User: The target is a DUF6673 domain-containing protein from Clostridium: MGFRFAERNIINIEIENNTFKVQYNQELLSNITAISVKAQEVSKTLKDNDAESINNACKVVYEGIDTVLGTCSSKKIFEGRDQDIMESIDVLMYIFDEINKFKNKKLSEMKNRVPQNREQKRNKQFKHNK

The starting binder is an antibody Fv: VH: EVQLVQSGAEVKKPGESLKISCKGSGYPFFLSSIGWVRQMPGKGLEWMGIIYLFGSVTRYSPSFQGQVTISADKSITTAYLQWSSLKASDTAMYYCARGSFSRGLDYWGQGTLVTVSS VL: DIVMTQTPLSSPVTLGQPASISCRSSQSLVRSNGRSALSWLQQRPGQPPRLLIYDASKRASGVPDRFSGSGAGTDFTLKISRVEAEDVGVYYCMQSLQFPYTFGGGTKVEIK

Where do they meet?

Advisor: Mainly heavy chain (HC) loops cover a largely helical target surface, where hydrophobic Met86, Ile89 and Met93 lie among acidic Asp90 and Asp97. The light chain (LC) reaches target Glu16. Numbering is sequential along each chain. All structures and outcomes here are computed predictions, untested by experiment.

User: Each candidate builds on the best design so far, the template. Does HC Y52D+F54V leave binding unchanged?

Advisor: No, predicted binding falls sharply. In the template's CDR-H2, Tyr52 rests on target Met86, and Phe54 fills a pocket including target Ala39, Leu46, Ile85 and Ile89. Losing both rings probably removes important packing, though the candidate cannot be placed reliably.

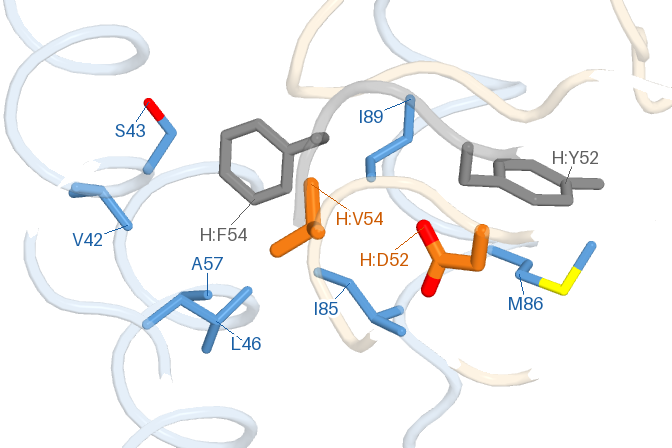
HC Y52D+F54V is shown with old side chains gray, new ones orange and target residues, including Leu46, Met86 and Ile89, blue. The close-ups each come from a single predicted structure, whose polar contacts are dashed; the discussion ignores those that don't recur across predictions.

User: Is the binder improved by HC G55R?

Advisor: It appears so in the prediction, and this becomes the template. Gly55 in CDR-H2 only grazes the target. Arginine reaches target Leu46 and Met86 and forms a salt bridge with Asp48, suggesting that a long, positively tipped side chain suits this pocket rim.

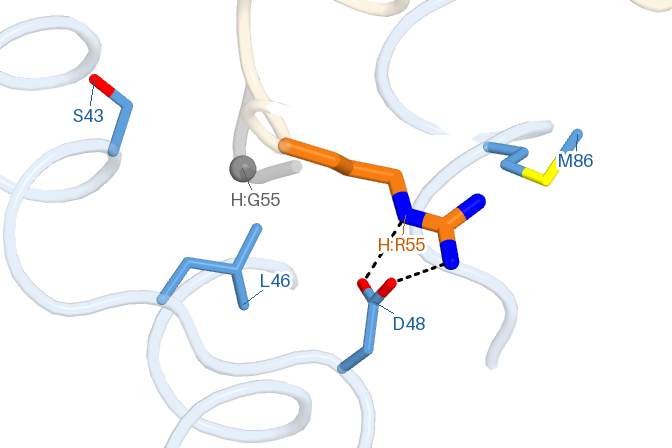
HC G55R is shown with target Ser43, Leu46, Asp48 and Met86.

User: Evaluate the effect of HC F54I on affinity.

Advisor: Predicted affinity decreases, so the template stays. Of the pocket contacts, isoleucine keeps only target Ile89, and a salt bridge gained between HC Arg103 and target Glu98 does not compensate. Hydrophobicity alone seems insufficient without phenylalanine's shape.

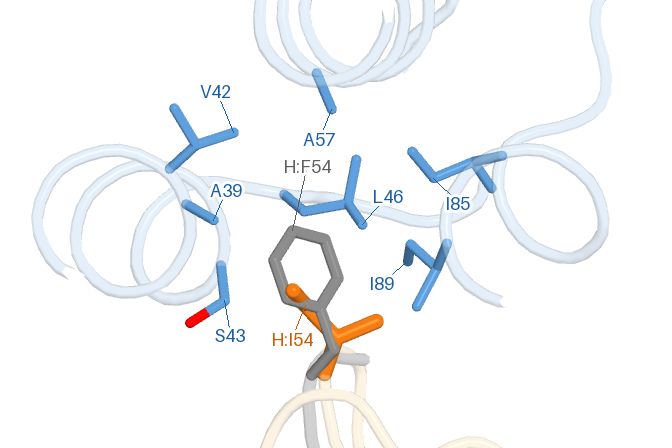
HC F54I is shown with target Ala39, Leu46, Ile85 and Ile89.

User: Does HC F101H+R103W with LC N33S leave binding unchanged?

Advisor: No, modelled binding goes up, and all three carry forward. In CDR-H3, Trp103 gives up arginine's salt bridge to target Asp97 but lies against Met93 as well as Tyr94. HC His101 retains target Met86 while losing Glu87 and Asp90. LC position 33 still just brushes target Arg81. Broader nonpolar packing may help, but no substitution is tested alone.

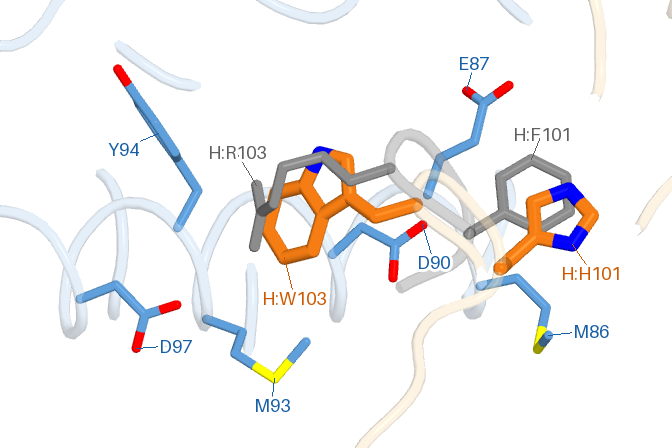
HC F101H+R103W is shown with target Met86, Asp90, Met93, Tyr94 and Asp97.

User: Is the binder improved by HC P28N+F54S?

Advisor: It appears not; predicted binding worsens greatly. In CDR-H1, Asn28 trades proline's contact with target Phe96 for a hydrogen bond to Ser36. HC Ser54 leaves the pocket nearly empty. Both replace hydrophobic packing with small polar groups, the likely cost.

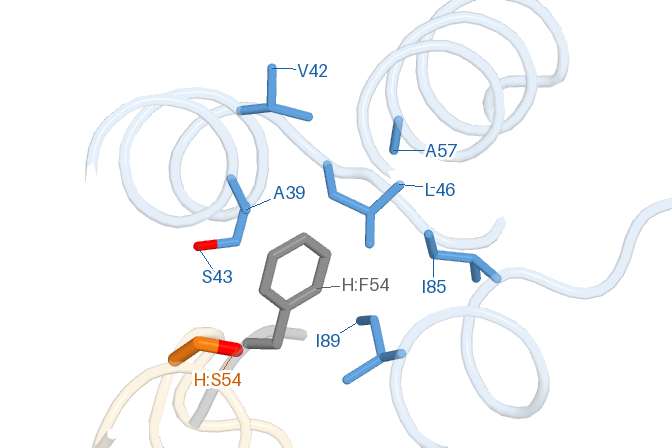
HC F54S is shown with target Ala39, Ser43, Leu46 and Ile89.

User: How does HC S32P+Y52I with LC S61W affect affinity?

Advisor: Computed affinity increases, giving a new template. Where both serines made marginal contact, HC Pro32 now presses on target Met93, and Trp61 in CDR-L2 on target Lys101. HC Ile52 keeps tyrosine's contact with target Met86. HC Tyr27 and Pro28 also gain Met93, although HC Phe54 loses target Val42. Together, the substitutions plausibly cover the helix better.

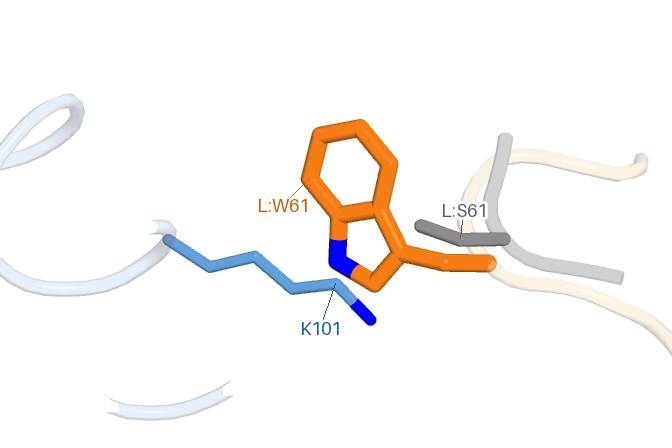
LC S61W is shown with target Lys101.

User: Does HC V57P+S102D+Y107W leave binding unchanged?

Advisor: No, predicted binding drops steeply. HC Ser102 hydrogen-bonds to target Asp90 through both backbone and side chain. Aspartate keeps only the backbone bond and probably repels Asp90. HC positions 57 and 107 have little target contact before or after. The binder also shifts, losing some CDR-H1 packing, so the blame may be shared.

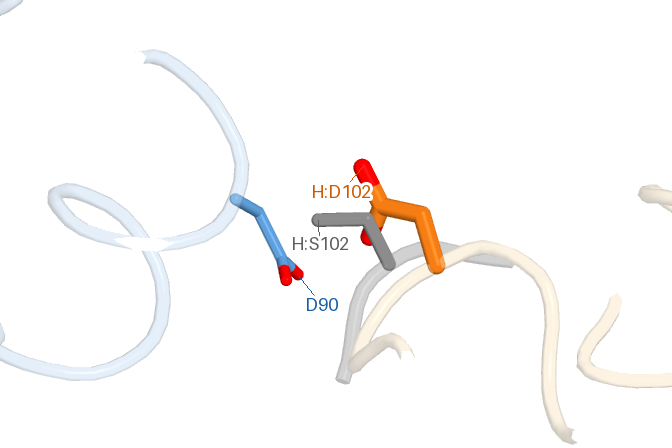
HC S102D is shown with target Asp90.

User: Is the binder improved by HC F54W+R55P with LC R35Y?

Advisor: It appears not; binding is expected to be far weaker, and no reliable arrangement emerges. The substitutions remove the salt bridges from HC Arg55 to target Asp48 and from LC Arg35 to target Glu16. Tryptophan may also be too bulky for the pocket.

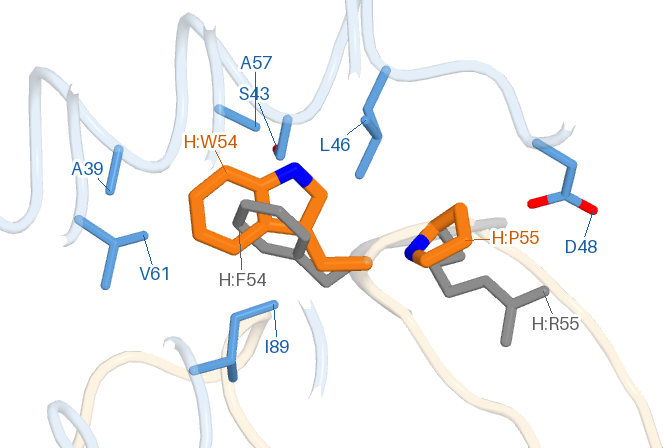
HC F54W+R55P is shown with target Ala39, Leu46, Asp48 and Ile89.

User: Evaluate the effect of HC F30Y+R98I+W103H on affinity.

Advisor: Predicted affinity decreases greatly. In the template, HC Phe30 lies against target Ser36, Ala39 and Gln40, HC Arg98 pairs with target Asp97, and HC Trp103 covers target Asp90 and Tyr94. Isoleucine cannot keep that charge pair, but the candidate's placement is too uncertain to explain more.

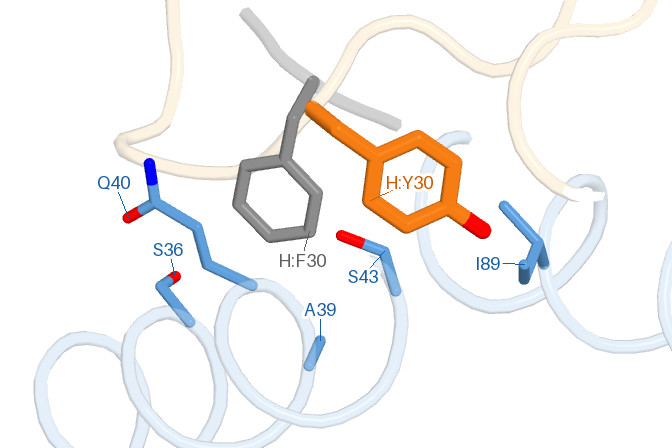
HC F30Y is shown with target Ser36, Ala39 and Gln40.

User: Does HC F30L leave binding unchanged?

Advisor: No, modelled binding goes down. Leucine keeps target Gln40 but loses Ser36 and Ala39, suggesting that a phenyl ring spans this stretch of helix better.

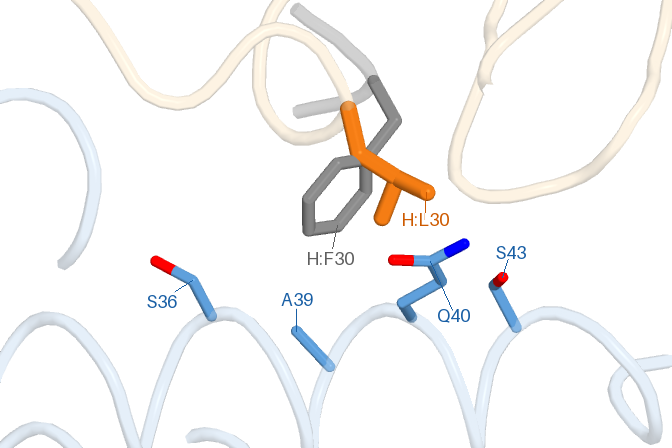
HC F30L is shown with target Ser36, Ala39, Gln40 and Ser43.

User: Is the binder improved by HC P28I+L31N+S102Y?

Advisor: It appears not; predicted binding is much worse, and the binder shifts. HC Asn31 loses leucine's hold on target Ile89, Leu92, Met93 and Phe96, a patch probably too greasy for an amide. HC Ile28 meets target Asn100 instead of Met93 and Phe96. HC Tyr102 touches target Asp90 without serine's hydrogen bonds.

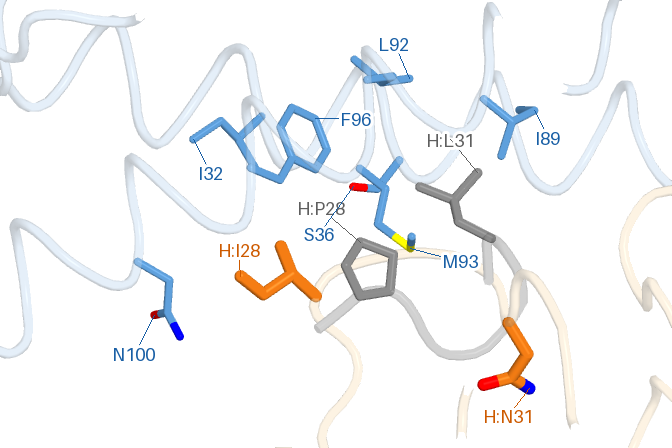
HC P28I+L31N is shown with target Ile89, Met93, Phe96 and Asn100.

User: What does HC S33P+D106Q do to affinity?

Advisor: Computed affinity increases, and both join the template. HC Pro33 reaches target Met86, where serine had no stable contact. HC Gln106 removes a negative charge beside target Asp97. Elsewhere, HC Ser100 gains a hydrogen bond to target Asp90, while HC Gly26 loses one to target Asn100. Added packing, reduced repulsion or both could explain the gain.

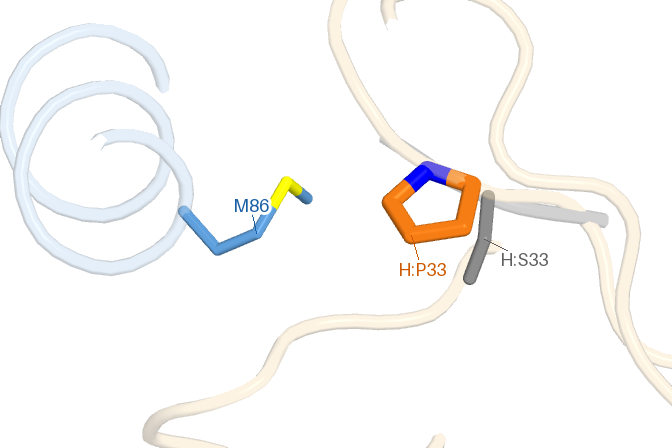
HC S33P is shown with target Met86.

User: Does HC L31Y with LC R35D leave binding unchanged?

Advisor: No, predicted binding falls sharply, with no dependable placement. Tyrosine may crowd target Ile89 and Met93, where leucine fits. Aspartate would turn the attraction to target Glu16 into likely repulsion.

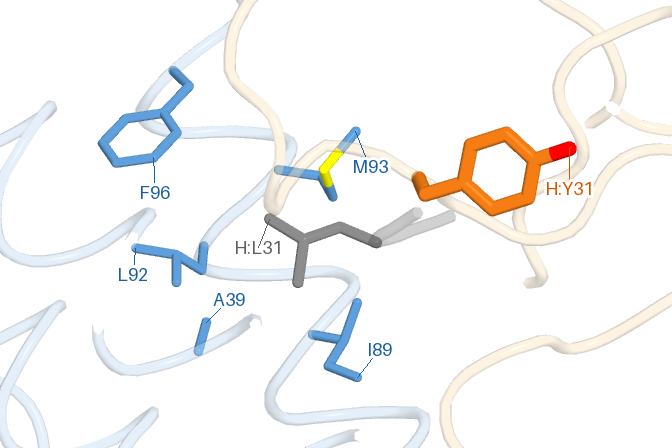
HC L31Y is shown with target Ile89, Leu92, Met93 and Phe96.

User: Is the binder improved by HC F54Q+V57Y+W103F?

Advisor: It appears not; expected binding worsens greatly, and the new contacts are uncertain. Polar glutamine probably suits the pocket poorly. However, the candidate also enlarges HC Val57, which only skims target Asp48, and shrinks the ring over target Tyr94, so the causes cannot be separated.

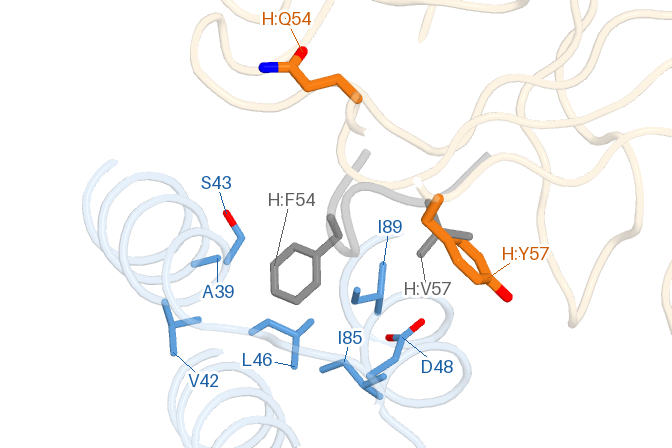
HC F54Q+V57Y is laid onto the template's pose, with target Ala39, Leu46, Asp48 and Ile89.

User: Which design is best overall?

Advisor: The one carrying HC S32P+S33P+Y52I+G55R+F101H+R103W+D106Q and LC N33S+S61W. It is predicted to bind far better than the start, with a confidently modelled interface: VH: EVQLVQSGAEVKKPGESLKISCKGSGYPFFLPPIGWVRQMPGKGLEWMGIIILFRSVTRYSPSFQGQVTISADKSITTAYLQWSSLKASDTAMYYCARGSHSWGLQYWGQGTLVTVSS VL: DIVMTQTPLSSPVTLGQPASISCRSSQSLVRSSGRSALSWLQQRPGQPPRLLIYDASKRAWGVPDRFSGSGAGTDFTLKISRVEAEDVGVYYCMQSLQFPYTFGGGTKVEIK

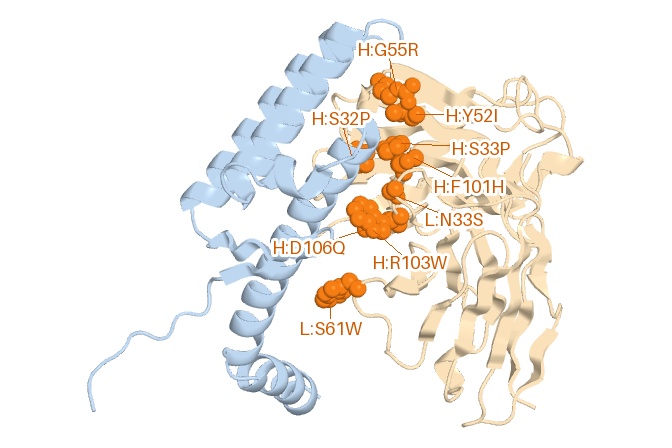
The final complex is shown with the target pale blue, the binder pale orange and substituted side chains as orange spheres.

User: What does this target want from a binder?

Advisor: The predictions favor phenylalanine at HC 54 in the hydrophobic pocket, phenylalanine at HC 30 against target Ala39 and Gln40, and arginine at HC 55 beside target Asp48. Single substitutions support each of these.

Combined substitutions suggest compact nonpolar residues at HC 28, 31, 32, 33 and 52 over target Met86, Ile89, Met93 and Phe96, with tryptophans at HC 103 and LC 61 against target Tyr94 and Lys101. The target's acids appear to want complementary partners: HC Arg98 for Asp97, LC Arg35 for Glu16 and HC Ser102 for Asp90.

The predictions disfavor replacing either phenylalanine, putting polar groups on the hydrophobic patch, and bringing negative charge near those acids.